# Designing a helical minibinder for a lactose PTS IIA protein

How can a binder cover greasy patches on a protein without leaving the charges beside them unpaired? That is the problem posed by the lactose-specific IIA component of the phosphotransferase system (PTS) from Bacillota, whose helices mix nonpolar, acidic and basic side chains. The starting binder lays two helices against this surface. All structures and binding outcomes here are computed, not measured.

Target: MEGLELICFEIISSVGMARSLYIEAIQEAKVGNFEQAQELIKQGDESFTEGHHSHAKLIQQEAGGEATQMTLLLTHAEDQLMSAEAFKILSQEFMDLYKEIKK

Starting binder, 91 residues: HSSSSSEEEKKARREILSVILKYNESNTEKALSYAEVAEQIVDALLKDSNLSKRSQKFAKRLKKDVKDVIKILEQELKRVKEAIKEVEALQ

A model of the two together, with the target as the first chain:
């Protein structure tokens, strides 16, 4: 077993990277660098996919620790996934907005 | 041997859990800061009198979604802070 804590750290790290990339994409879209913004979104999507892959490993492995501790750590990993998806949506909305403004 | 080893592994797991939760707290705080900057950007756009009606419509929807993200992150931050307190109480 690879350790539940390590898998959760991988999720948090991967989706943290995705969030940073999506935020950077918003900044590039603001200044009209749409090709760079799209590349950053693509990189964010790759990191986000890695987080989902790690989450799938977590689902496949049953937790062996205390239920309270495992539940809290699992909840935080899932919260991170949800918030990273929210930033993915925001980055696409900002891209669309700035493209509309610059028409 | 196994009993003593099990207690040491349990302690090490709690320490690792604490480190992970504090890392998560830091990342969530940074994400919240970024979401607040995104809200400032949208607010500035909504004050721009040269913005077309179509762009205003996009910006208004984006404002709502940014506010929802801020609310989600505030709830995540609260939960992770409580989890840290719970883990520290086990020690």
């Amino acid at each position: 077993m690879e350790g539940l804590e390590l898998i959760c750290f991988e999720i948090i790290s991967s989706v943290g990277m995705a969030r940073s990339l999506y935020i950077e994409a918003i900044q590039e879209a603001k200044v009209g660098n749409f090709e760079q913004a799209q590349e950053l979104i693509k990189q964010g999507d790759e990191s986000f996919t890695e987080g989902h892959h790690s989450h799938a490993k977590l689902i496949q492995q049953e937790a062996g620790g205390e239920a309270t501790q495992m539940t809290l750590l699992l909840t935080h990993a899932e919260d991170q996934l949800m918030s990273a998806e929210a930033f993915k949506i925001l980055s696409q909305e900002f891209m669309d907005l700035y493209k509309e403004i610059k028409k | 041997h196994s009993s003593s080893s099990s207690e040491e592994e349990k302690k090490a797991r709690r320490e690792i859990l604490s480190v992970i939760l504090k890392y998560n707290e830091s990342n969530t705080e940074k994400a919240l800061s970024y979401a607040e900057v995104a809200e400032q950007i949208v607010d500035a756009l909504l004050k721009d009198s040269n913005l077309s009606k179509r762009s205003q419509k996009f910006a208004k929807r984006l404002k709502k979604d940014v506010k929802d993200v801020i609310k989600i992150l505030e709830q995540e931050l609260k939960r992770v802070k409580e989890a840290i307190k719970e883990v520290e109480a086990l020690q």

Each design modifies the current lead, the best binder so far, and is compared with it.

## 1. L21N, D65R, V80T

Q: Binder L21 and V80 pack on target H76, while binder D65 lies near the like-charged target E93. Is the L21N, D65R, V80T variant predicted to bind more strongly?

A: No, it appears to bind more weakly. R65 forms a salt bridge with target E93 and packs on I89 and L90. T80 still meets target H76, but N21 hardly reaches it. Poorer nonpolar cover of that histidine may outweigh the new charge pair.

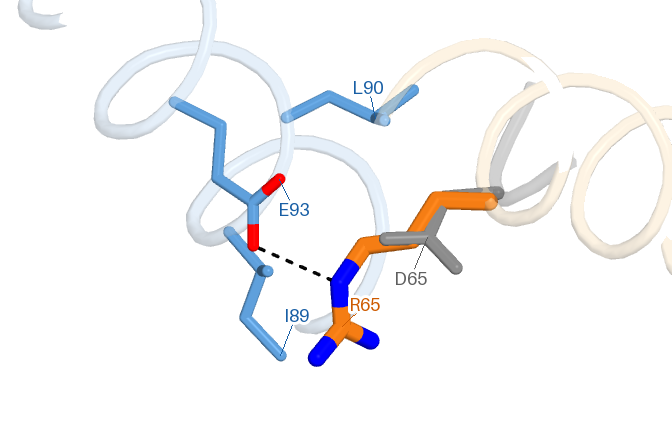
D65R with target I89, L90 and E93; in all close-ups the old side chain is gray, the new one orange and target residues blue. These views use one predicted model apiece and draw its polar contacts as dashes; a bond that most other predictions lack is treated as absent in the text.

## 2. I41D

Q: Binder I41 rests against target K30. Should I prioritize I41D when choosing which binders to make?

A: Yes, predicted binding rises, and this design becomes the current lead. D41 keeps the packing on target K30 and adds a salt bridge. Isoleucine can meet only the lysine's carbon chain, so the gain probably comes from pairing its charged tip too.

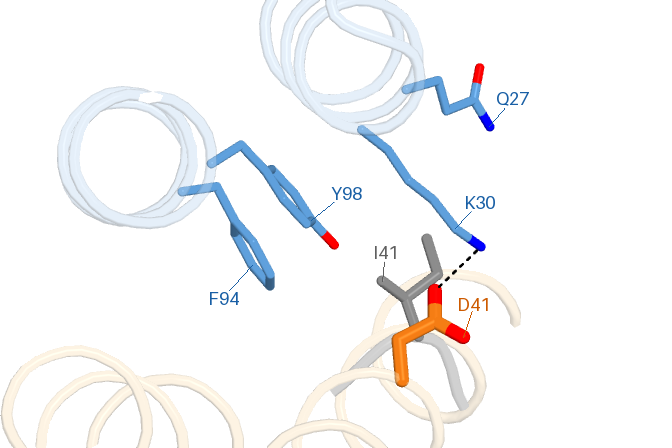
I41D with target Q27, K30, F94 and Y98.

## 3. Y23M, Y34E, R79Q

Q: Binder Y23 packs on target I12, binder Y34 covers target I23, I26 and Q27, and binder R79 pairs with target D79. Does the model favor Y23M, Y34E and R79Q together?

A: No, predicted binding is worse. M23 only grazes target F9, E34 keeps just target I23, and Q79 loses the salt bridge. Removing two broad rings and a charge thins the interface in three places, any of which could be responsible.

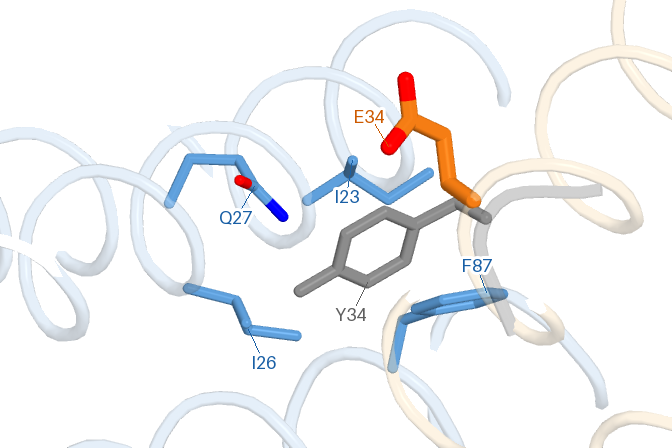
Y34E with target I23, I26, Q27 and F87.

## 4. Y34L, S52A

Q: Binder Y34 spans target I23, I26 and Q27, and the binder's loop residue S52 brushes target E100. Is the predicted effect of Y34L with S52A on affinity positive, negative or null?

A: Negative. L34 touches only target I23, and A52 has no lasting contact. Leucine and glutamate give up the same contacts at 34, suggesting that tyrosine's breadth matters, though neither substitution is tested alone.

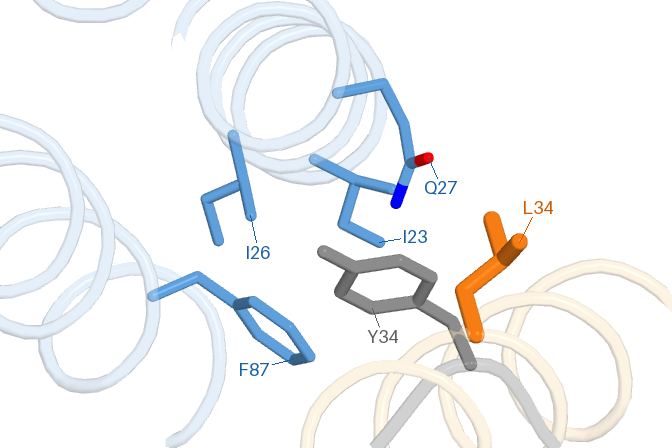
Y34L with target I23, I26, Q27 and F87.

## 5. R61H

Q: Binder R61 makes only slight contact with target E93. Is the R61H variant predicted to bind more strongly?

A: No, it appears comparable, and the current lead stays. H61 hydrogen-bonds to target E93. Such a bond may gain little when water can serve the glutamate about as well.

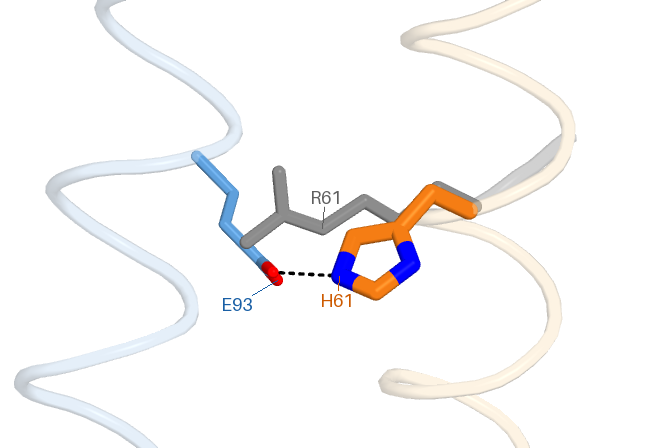
R61H with target E93.

## 6. V42R, V87T

Q: Binder V42 packs on target F94, while binder V87 has no regular partner on the target. Should I prioritize V42R with V87T?

A: No, predicted binding falls. Neither R42 nor T87 holds a contact with the target. The likelier cause is at 42, where a long, charged side chain fails to replace valine's compact fit against the aromatic ring.

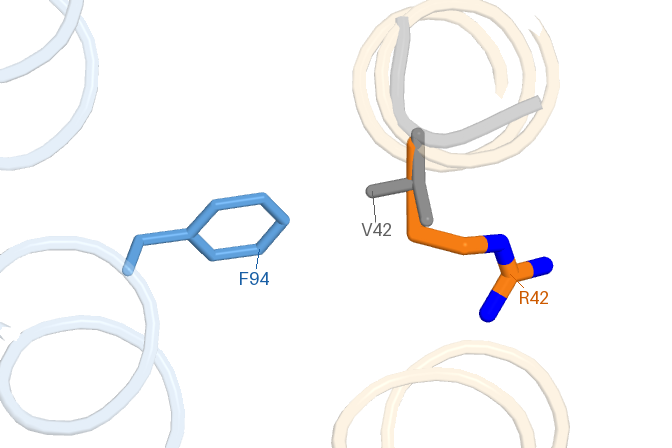
V42R with target F94.

## 7. S55A, F58L

Q: Binder S55 skims target L97, E100 and I101, and binder F58 packs on target L97 and E100. Is binding expected to improve with S55A and F58L?

A: No, it is predicted to stay about the same, so neither is kept. A55 remains marginal, while L58 retains both partners and adds target D96. Nonpolar bulk seems sufficient at 58, with or without a ring.

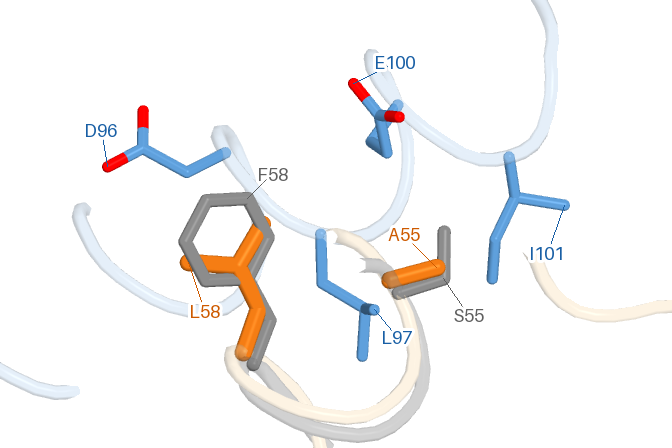
F58L and S55A with target D96, L97, E100 and I101.

## 8. N24D

Q: Binder N24 packs on target Q80. Is the computed effect of N24D on affinity positive, negative or null?

A: Essentially null, and the current lead stands. D24 packs on target I12 and Q80 and hydrogen-bonds to the latter. Aspartate is nearly the same size as asparagine, and the cost of placing a charge beside isoleucine may cancel the added contacts.

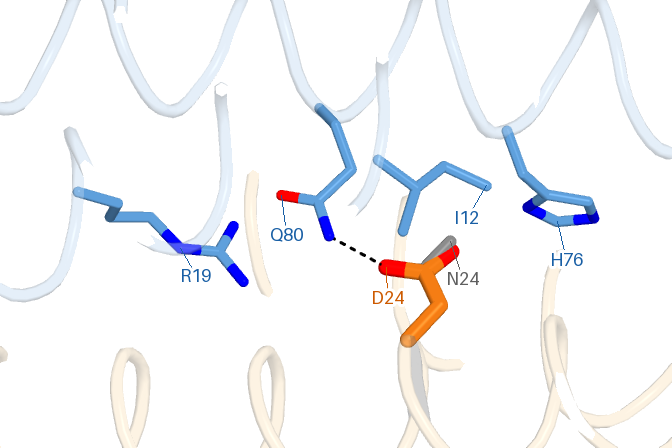
N24D with target I12, R19, H76 and Q80.

## 9. V42N, L45V, A59V

Q: Binder V42, L45 and A59 pack on target F94, I101 and L97, respectively. Is the V42N, L45V, A59V variant predicted to bind more strongly?

A: No, it appears to bind far more weakly. All three contacts become faint, and binder R54 and F58 lose hold of target E100. Adding polarity at 42, shortening 45 and enlarging 59 probably spoils a close nonpolar fit, though their individual shares are unknown.

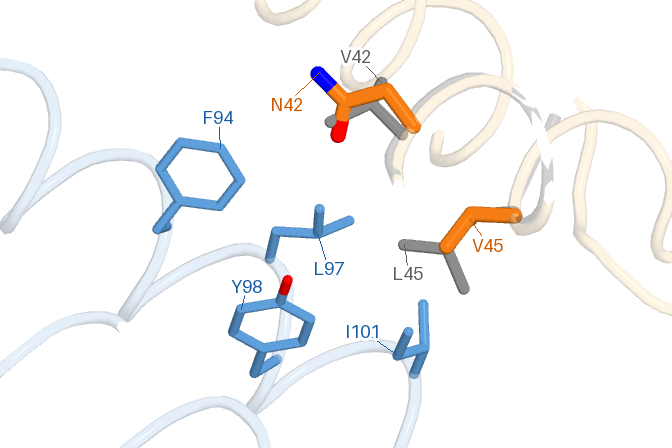
L45V and V42N with target F94, L97, Y98 and I101.

## 10. A31L

Q: Binder A31 sits against target R19 and F87. Should I prioritize A31L?

A: No, predicted binding drops. L31 keeps both contacts and adds target I23, but binder T28 loses its hydrogen bond to target R19 and binder I20 leaves target L73. The larger side chain may wedge the helix out of position, so more contact need not mean a better fit.

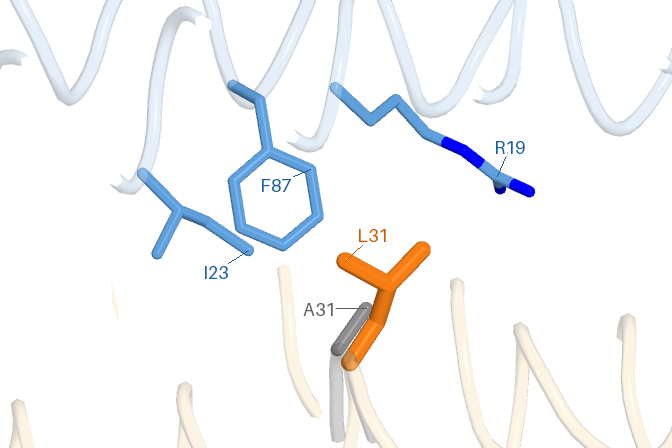
A31L with target R19, I23 and F87.

## 11. R13K, R54K

Q: Binder R13 and R54 form salt bridges with target E5 and E100, respectively. Does the model predict better binding with R13K and R54K?

A: No, about the same, so the arginines stay. K54 preserves its bridge, while K13 only packs on target E5. The bridge to E5, at one end of the site, seems to contribute little.

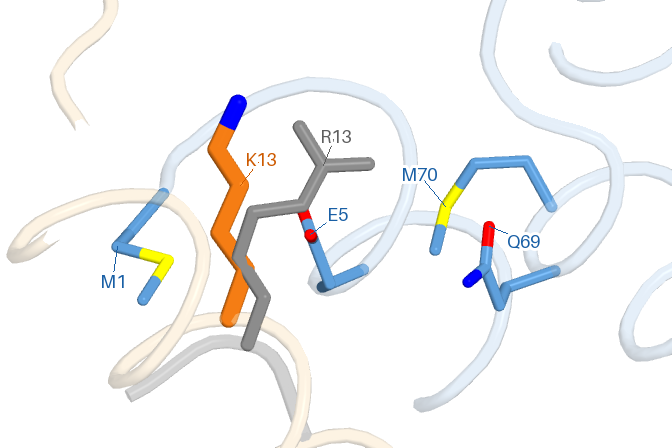
R13K with target M1, E5, Q69 and M70.

## 12. E76F, A83D

Q: Binder E76 pairs with target R19, hydrogen-bonds to target S83 and lies against target D79. Binder A83 packs on target L72 and H76. Is the predicted effect of E76F with A83D positive, negative or null?

A: Positive, and both enter the current lead. F76 packs on target D79 and M82, while D83 keeps target L72 and hydrogen-bonds to target H76. Removing an acid from beside another acid and giving the histidine a polar partner could each help, together apparently outweighing the lost bonds.

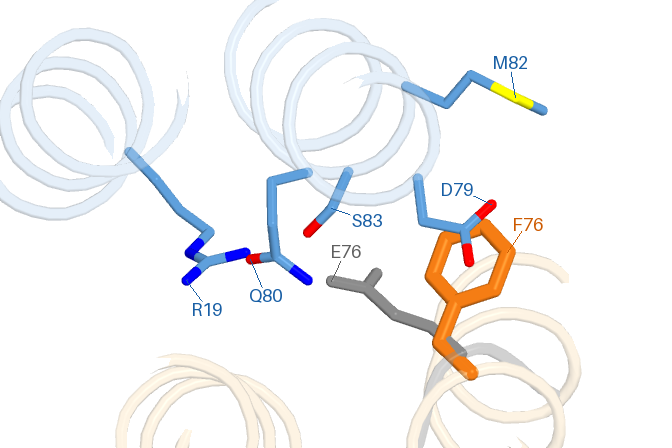
E76F with target R19, D79, Q80, M82 and S83.

## 13. N24Q, L62E, F76Y

Q: Binder N24 touches target I12 and hydrogen-bonds to target Q80. Binder L62 packs on target E93, F94 and L97, and binder F76 on target D79 and M82. Is the N24Q, L62E, F76Y variant predicted to bind more strongly?

A: No, it appears much weaker. Q24 shifts from target I12 toward H76, and Y76 trades target M82 for S83. E62 hydrogen-bonds to the backbone of target F94 but brings a charge into a nonpolar patch, next to the like-charged E93. That makes L62E the chief suspect, although it is not isolated.

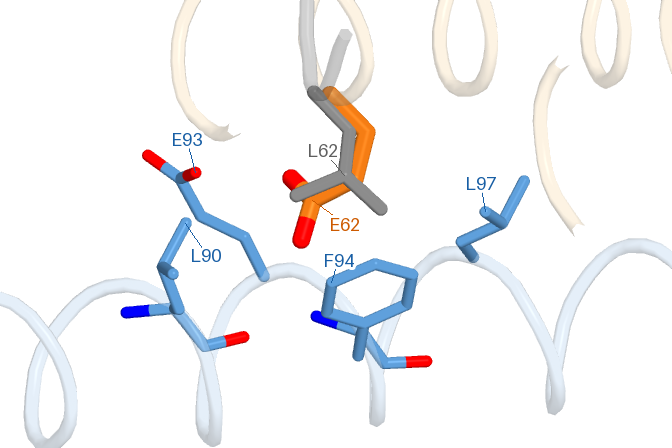
L62E with target L90, E93, F94 and L97.

## 14. N24K, N27Y

Q: Binder N24 contacts target I12 and Q80, and binder N27 grazes target R19. Should I prioritize N24K with N27Y?

A: No, predicted binding falls. Y27 makes only glancing contacts. K24 leaves target I12 to bond with target H76 and D79, while binder R79 loses its own bridge to D79. The lysine may simply displace an existing partner, and like glutamine it seems too long to stay on I12.

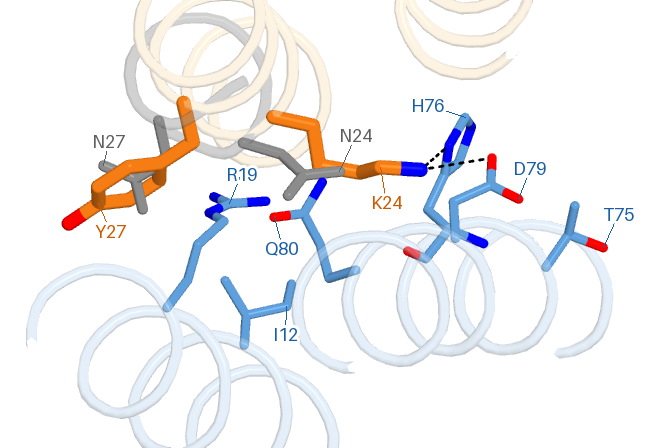
N24K and N27Y with target I12, R19, T75, H76, D79 and Q80.

## 15. N24V, N27E, T28D

Q: Binder N24 packs on target I12, binder N24 and T28 both hydrogen-bond to target Q80, and binder N27 lightly touches target R19. Is binding expected to improve with N24V, N27E and T28D?

A: Yes, it is predicted to be better, and all three join the current lead. V24 packs on target I12 and Q80. D28 keeps the bond to target Q80 and adds a salt bridge with R19, which also hydrogen-bonds to the backbone of binder E27. Acids near the arginine and a compact nonpolar group on the isoleucine plausibly share the credit.

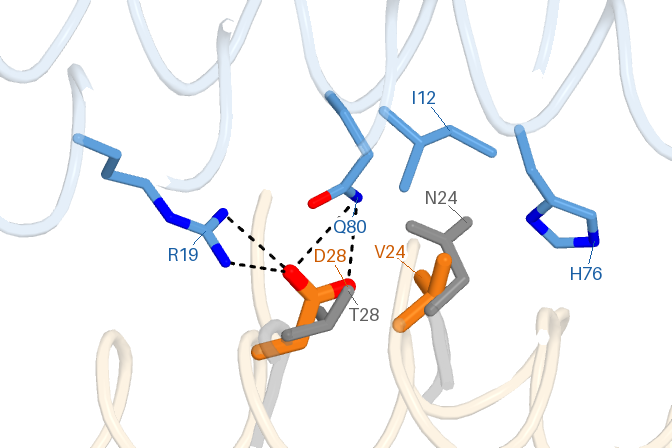
N24V and T28D with target I12, R19, H76 and Q80.

## 16. L45I, S55A

Q: Binder L45 packs on target I101, and binder S55 skims target L97, E100 and I101. Is the predicted effect of L45I with S55A positive, negative or null?

A: Roughly null, so neither is kept. I45 reaches target L97, Y98 and I101, and A55 packs on target E100, but binder D41 loses its packing on target K30. An equally large nonpolar side chain seems to serve about as well at 45.

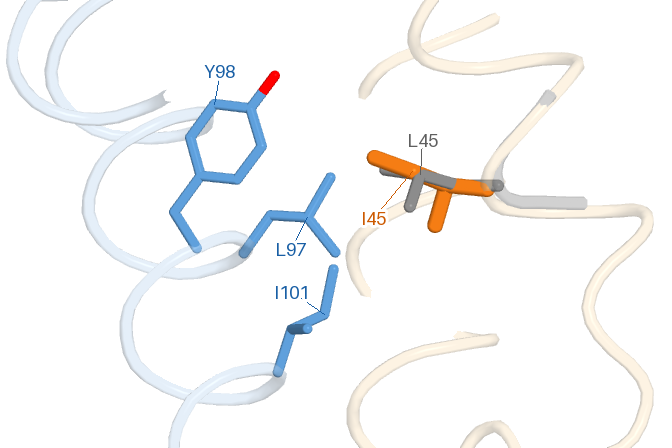
L45I with target L97, Y98 and I101.

## The resulting binder

The best overall is design 15, which carries N24V, N27E, T28D, I41D, E76F and A83D. It is predicted to bind far better than the starting binder, and its interface is modelled with confidence.

Final binder: HSSSSSEEEKKARREILSVILKYVESEDEKALSYAEVAEQDVDALLKDSNLSKRSQKFAKRLKKDVKDVIKILEQFLKRVKEDIKEVEALQ

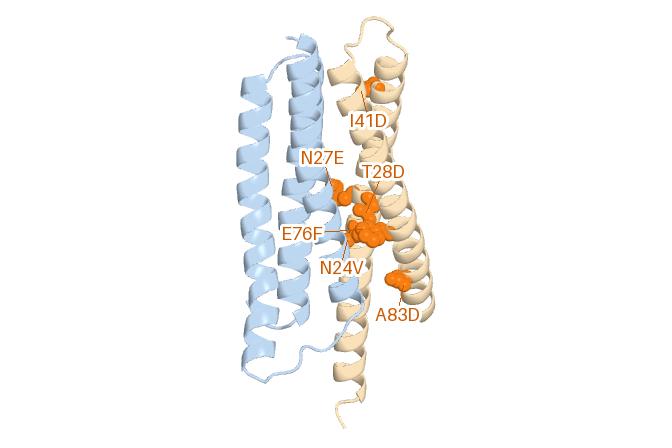
The whole final complex, with the target pale blue, the binder pale orange and side chains that differ from the start as orange spheres.

## What this target wants

The predictions favor a close nonpolar fit over target F87, L90, F94, L97 and I101, supplied by binder V42, L45, F58, A59, L62, V66, V69 and L73. They also favor a small residue at binder 31, a broad ring at 34 over target I23, a short side chain at 24 on target I12, and phenylalanine at 76 against target D79.

Around this packing, the favored designs place acids at binder 41 for target K30, at 27 and 28 near target R19, and at 83 for target H76, which binder L21 and V80 also cover. They retain binder R79 opposite target D79 and a basic residue at 54 opposite target E100. Binder positions 13, 55 and 61 appear tolerant of the substitutions tried.

The predictions argue against polar or charged residues at binder 21, 42 and 62, long side chains at 24, extra bulk at 31 and loss of the ring at 34. Only I41D and A31L shift predicted binding when tested alone, so the other preferences are inferred from contacts and combined substitutions.